The target is the tRNA threonylcarbamoyladenosine biosynthesis protein TsaE from Bacteriovoracales.

Target sequence: MFDYKDVRHWKKVYQSDISNIIVELKESLKEPAIVVLNGPVGAGKTTFTNIFLGEDNSGSPTYSLINDCGEVVHADFYRLETAEEIMHLELPMYLEEKKYFLVEWGKDYIRDIYRELSDDFHYFQLDIESNEVKDGHDEASRNYFLKKIIF

Starting minibinder sequence: NEEERAELIWRIKRIIRRIKLILYLLRVMRSNRGGSSSSSSSESSSQRIFKEHIINAYRRANPKGRKKLRKKFRRMIVRLIRKAKKLIKKLKKA

Predicted complex (target, then binder):
């Protein structure tokens, strides 16, 4: 059982502005931080992740669900079937001396991640939603809501 | 209380398992051969993938990178022992 506390939000953000909100988001986090990226398919989780990683996104393909990208670790749990699988990923080994852990599709596993990492990290969720495309635009803006996870 | 004690024991066992994993990896890093003779019957595919990832990263690294990885793992052992000691103190009070 856990609760959320609102931290900060950004509304009507276009893709060209995402790098700016990442600077502000990092200022709002407490390191080392876990950020669960939450939103439906197509909300922009992977786009946000790629921009967050920047040049470190050149990491080699891994067979695992987890990518080690400099001071950031990125995981995508879309293909996980059971919470027990979290216990076998060796998250503490990947996350040693890391500043950020970005998790796509991790909302269902927050309790299990907390059981593995405990108070070694500060836990956040970033809710991402797309707005409707406005007349005269060829891309939708997005809203981002940063929340602290309270256990 | 039995539930708190059981959770502390579980966490301590997880830490000990992790220390053993690091010691295994450090031993493999020291030898010219991979750890192909693992006897763990409960090892998941994810655990195997992690081991292979570390061993491959070590083999591809230059001597400076190899030394950094070994140092990182030694620091992890020290930190894990410290965490286990704290949990053991809590277990004795529970």
């Amino acid at each position: 059982m856990f609760d959320y506390k609102d931290v900060r939000h950004w509304k009507k953000v276009y893709q060209s502005d995402i790098s700016n909100i990442i600077v502000e988001l990092k200022e709002s986090l407490k390191e080392p931080a876990i950020v669960v990226l939450n939103g439906p398919v197509g909300a922009g989780k992977t786009t946000f992740t790629n921009i967050f990683l920047g040049e470190d996104n050149s990491g080699s393909p891994t067979y695992s669900l987890i990518n080690d990208c400099g001071e950031v670790v990125h995981a995508d749990f879309y293909r996980l079937e059971t919470a027990e699988e979290i216990m076998h990923l060796e998250l503490p080994m990947y996350l040693e001396e890391k500043k950020y852990f970005l998790v796509e599709w991790g909302k269902d596993y927050i309790r299990d991640i907390y059981r593995e990492l405990s108070d070694d990290f500060h836990y956040f969720q970033l809710d991402i939603e797309s707005n409707e495309v406005k007349d005269g635009h060829d891309e939708a803006s997005r809203n981002y809501f940063l929340k602290k996870i309270i256990f | 209380n039995e539930e708190e004690r059981a959770e502390l024991i579980w966490r301590i066992k997880r830490i000990i398992r992790r220390i053993k994993l690091i010691l295994y990896l450090l031993r493999v890093m020291r030898s010219n051969r991979g750890g192909s003779s693992s006897s763990s019957s409960s090892e998941s595919s994810s655990q195997r993938i992690f081991k292979e990832h570390i061993i491959n990263a070590y083999r591809r690294a230059n001597p400076k990178g190899r030394k950094k990885l070994r140092k990182k793992f030694r620091r992890m052992i020290v930190r894990l022992i410290r965490k286990a000691k704290k949990l053991i103190k809590k277990l004795k009070k529970a």

All structures and outcomes here are computed predictions, and none has been confirmed by experiment.

What is the expected binding outcome of R18W, in the binder's first helix?

Result: Probably much weaker binding. R18 forms salt bridges with target E90 and E116 and rests against P92 and M93. With tryptophan, the binder cannot be placed reliably, perhaps because nothing replaces those polar contacts. The starting design remains the incumbent, the best so far.

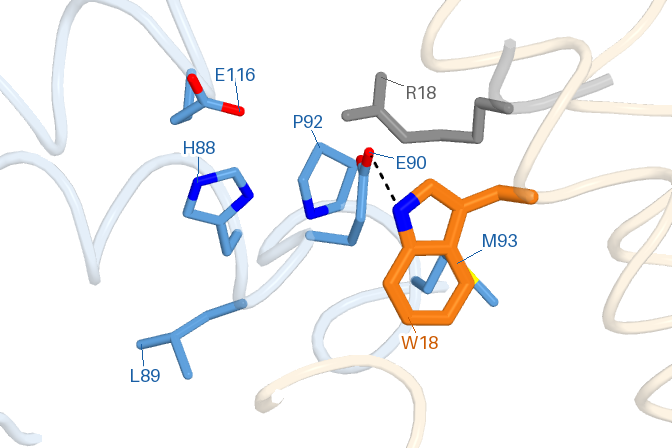
R18W near target E90, P92, M93 and E116, with the old side chain gray, the new one orange and target residues blue. Each close-up shows one of several predicted models, with close polar atoms joined by dashes; the description keeps to bonds found in a majority of the models.

Does R18K/I49T/R79Y, with a substitution in each helix, weaken binding?

Result: Yes, predicted binding falls sharply, and the incumbent stays. The candidate has no dependable docked position. It shortens residue 18, removes the charge R79 pairs with target E96, and changes I49, which has no lasting target contact. The blame cannot be assigned to any one substitution.

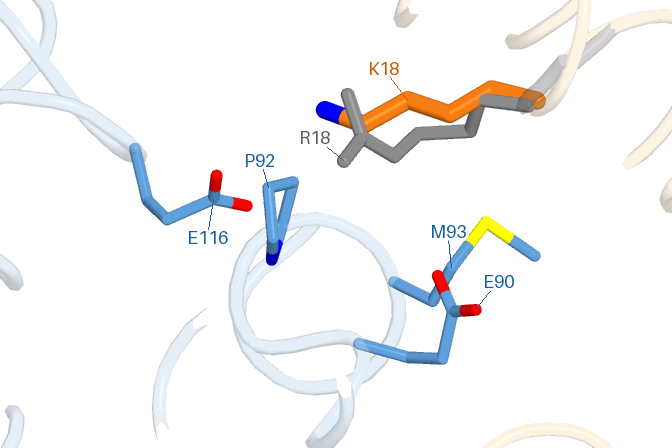
R18K superimposed on the incumbent's pose, beside target E90, P92, M93 and E116.

Does S46G, in the second helix, hurt binding?

Result: No, it is predicted to help. S46 lies against target H88 and L89, whereas glycine only grazes H88 and E90. Binder Q47 now meets target E90, while binder S44 leaves H88 and F50 leaves E90. Removing the side chain may let this region settle differently. S46G is carried forward.

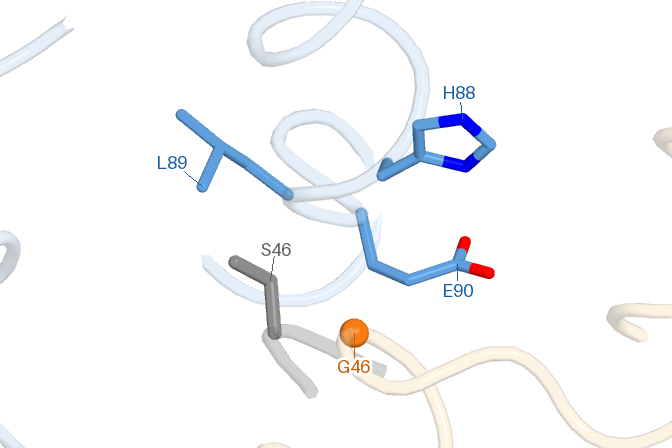
S46G beside target H88, L89 and E90.

What is the expected binding outcome of R18F?

Result: Probably greatly diminished binding, so the incumbent stands. No trustworthy bound arrangement emerges. Phenylalanine could suit the nonpolar target residues P92 and M93, but it cannot pair with E90 or E116, and that uncompensated loss is a plausible cause.

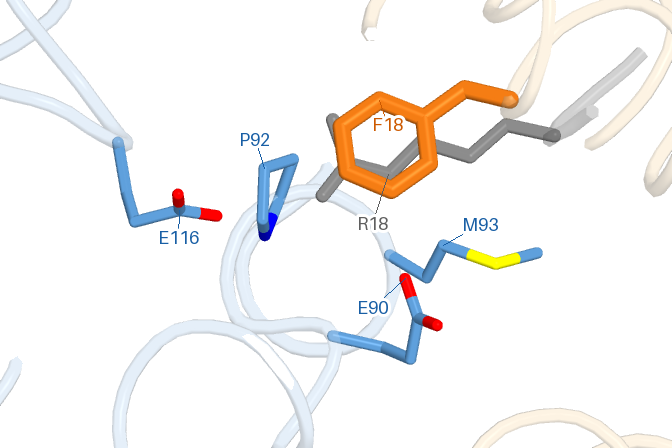
R18F among target E90, P92, M93 and E116.

Does W10I, in the first helix, weaken binding?

Result: Yes, severely, according to the prediction. W10 presses against target M87 and R115, and with isoleucine the binder's placement becomes uncertain. The smaller, branched side chain probably cannot cover the surface that the broad indole ring does. W10 is retained.

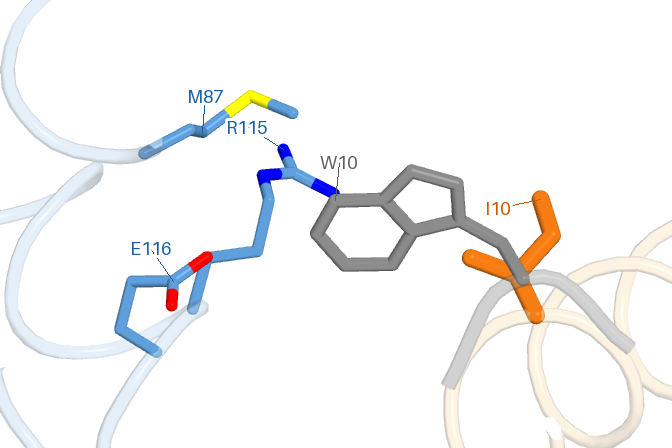
W10I near target M87, R115 and E116.

Does K72A, in the third helix, hurt binding?

Result: Yes, it badly hurts modelled binding. K72 lies along target E96 and hydrogen-bonds to its backbone, and the alanine candidate yields no convincing complex. Those contacts seem to outweigh any repulsion from nearby target K98. K72 stays.

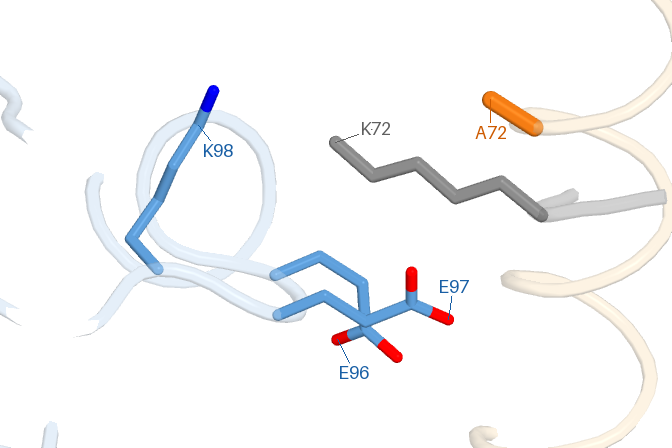
K72A beside target E96, E97 and K98.

What is the expected binding outcome of F50Y, in the second helix?

Result: Probably improved binding. Tyrosine keeps the ring against target M93 and Y94 and adds a hydrogen bond to the M93 backbone. The gain likely comes from its hydroxyl, which supplies a polar contact without sacrificing packing. The incumbent is now S46G/F50Y.

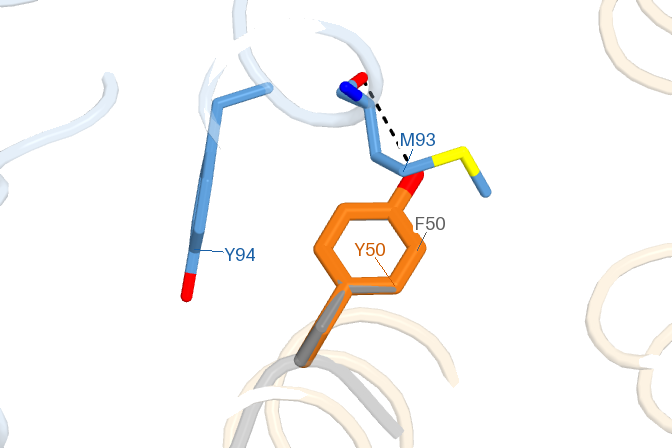
F50Y beside target M93 and Y94.

Does R11K, in the first helix, weaken binding?

Result: No, predicted binding looks unaffected. R11 hydrogen-bonds to the backbone of target R115 but also sits near its positive charge. Lysine hardly reaches R115, so a lost bond and reduced repulsion may cancel. The incumbent keeps R11.

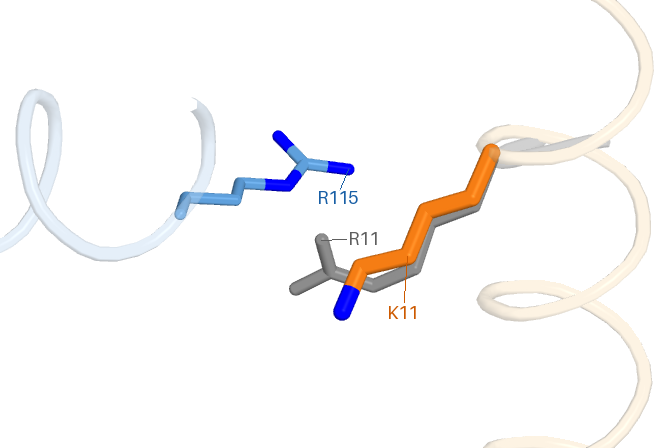
R11K next to target R115.

Does L21M/M76F/R79K, spanning the first and third helices, hurt binding?

Result: No, computed binding is essentially unchanged. Binder residue 21 shifts from target M93 to E90, and F76 covers target M93 and E96 as methionine does. K79 keeps the salt bridge to target E96 but drops the one to E97. These effects may be small or offsetting, and the candidate is not adopted.

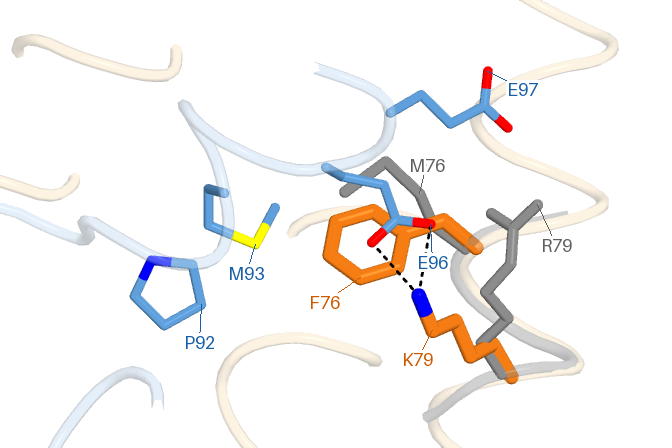
M76F/R79K near target P92, M93, E96 and E97.

What is the expected binding outcome of Q47G, in the second helix?

Result: Probably diminished binding. Q47 rests on target E90 and hydrogen-bonds to it, while glycine instead bonds backbone to backbone with target H88. Binder L21 gains contact with E90 and R11 escapes the charge of target R115, but binder H53 loses its hydrogen bond to target D68. The losses apparently dominate, and Q47 stays.

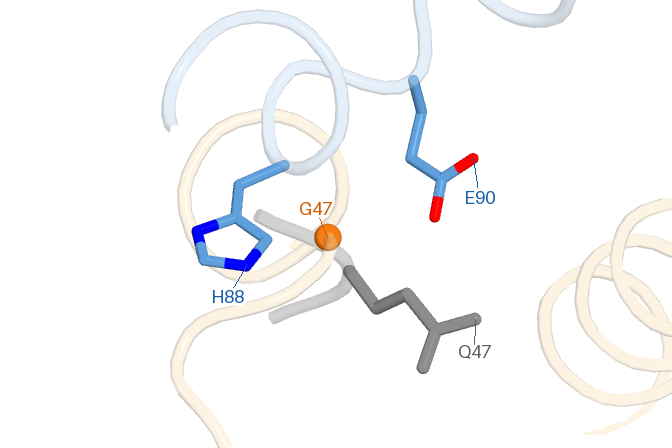
Q47G beside target H88 and E90.

Does R18F weaken binding now that the incumbent includes F50Y?

Result: Yes, the predicted loss is again large. This time the ring is placed against target P92 and M93, but the salt bridges to E90 and E116 are gone. So are the hydrogen bonds from binder Q47 to target E90 and from binder H53 to target D68. Packing alone seems unable to repay these losses, and the incumbent holds.

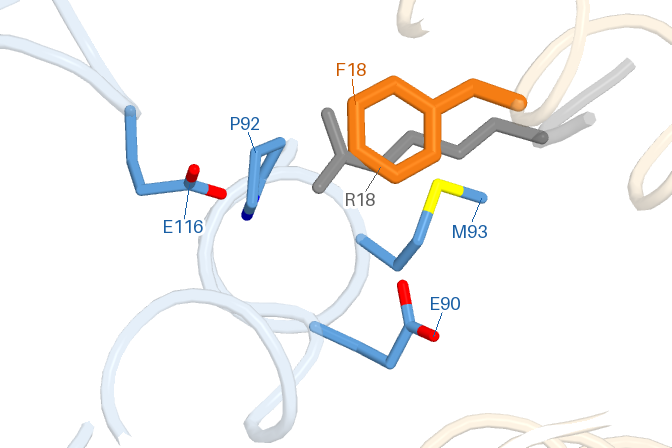
R18F in the S46G/F50Y design, with target E90, P92, M93 and E116.

Does R11Q hurt binding?

Result: Yes, it is expected to, and it is set aside. Glutamine loses the bond to the target R115 backbone and finds no stable contact. Since lysine gives up that bond without penalty, a long, positively charged side chain may matter more than the bond itself.

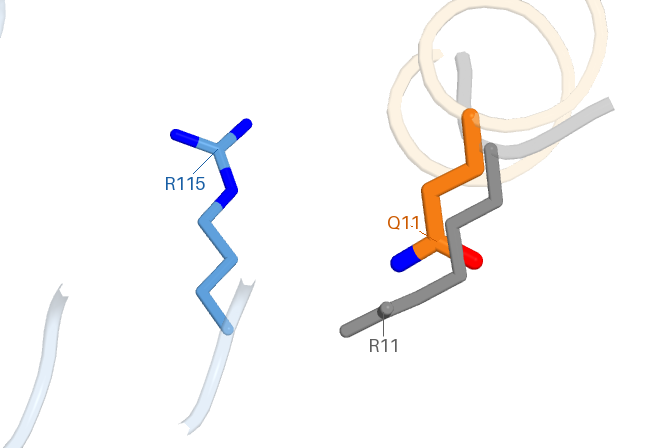
R11Q next to target R115.

What is the expected binding outcome of R17H/R18F/L21M, all in the first helix?

Result: Probably improved binding. R17 has no consistent partner, but H17 leans on target E90 and hydrogen-bonds to it. F18 gives up the salt bridges while covering target P92 and M93, and M21 touches E90 as well as leucine's partner, M93. R18F alone is strongly unfavorable in this same background, so one or both neighbors appear to compensate, plausibly by taking over E90. This candidate becomes the incumbent, although binder Q47 no longer hydrogen-bonds to E90.

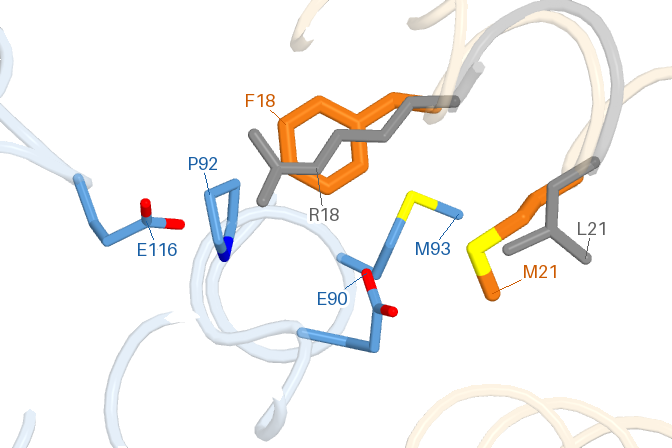
R18F/L21M among target E90, P92, M93 and E116.

Does R11G weaken binding?

Result: Yes, modelled binding drops. The hydrogen bond to the target R115 backbone disappears, and a new one from binder K83 to target S118 apparently does not compensate. Like glutamine, glycine removes the positive charge, and it may also loosen the helix. R11 is kept.

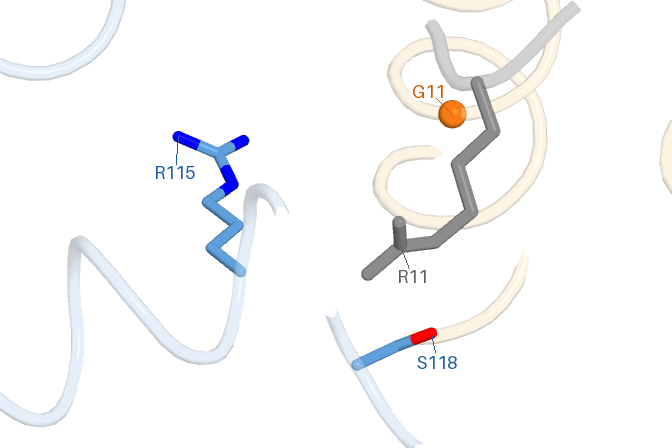
R11G with target R115 and S118.

Does E7W, in the first helix, hurt binding?

Result: Yes, predicted binding suffers greatly. E7 forms a salt bridge with target R115, and the tryptophan candidate has no well-defined binding position. Lost charge pairing, added bulk or both could be responsible. The incumbent is unchanged.

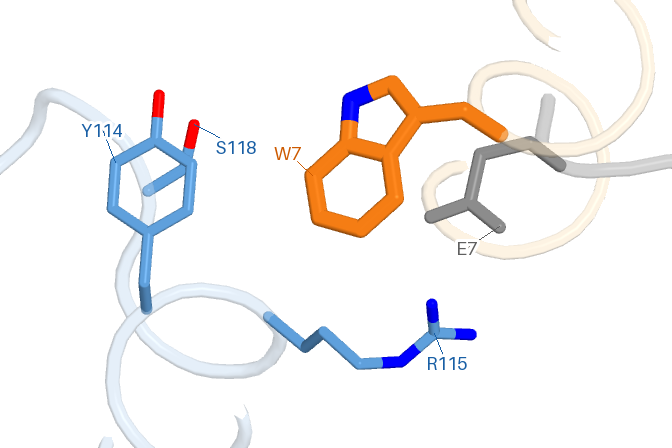
E7W near target Y114, R115 and S118.

The best design overall carries R17H/R18F/L21M/S46G/F50Y. It is predicted to bind far better than the starting design, with a confidently modelled interface.

Final sequence: NEEERAELIWRIKRIIHFIKMILYLLRVMRSNRGGSSSSSSSESSGQRIYKEHIINAYRRANPKGRKKLRKKFRRMIVRLIRKAKKLIKKLKKA

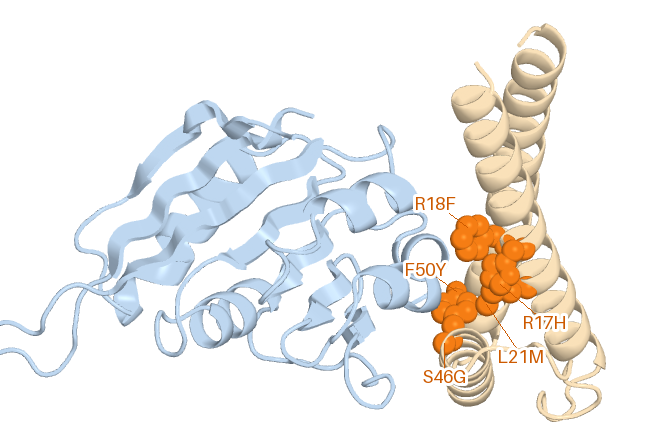
The final complex, with the target pale blue, the binder pale orange and side chains that differ from the start as orange spheres.

The predictions favor a binder that covers the nonpolar patch at target P92, M93 and Y94 and gives the surrounding acidic residues polar partners. Binder F18, M21, I22, Y50 and M76 supply the cover, with tyrosine preferred over phenylalanine at 50, where it can bond to the target backbone. Target E90 appears to need a partner from the first helix: arginine serves at 18, and phenylalanine is favored there only alongside R17H/L21M. In the second helix, glycine is preferred to serine at 46, but not to glutamine at 47.

Around target M87, R115 and E116, the favored design has an acid at binder position 7, a broad aromatic ring at 10 and a long basic residue at 11, and it keeps R14, which is untested. Along target E96, E97 and D120, it presents the basic K72, R75, R79 and K83, of which only K72 is tested alone. The predictions argue against shrinking W10 or K72, putting tryptophan at 7, neutralizing position 11, or making position 18 aromatic without support from its neighbors.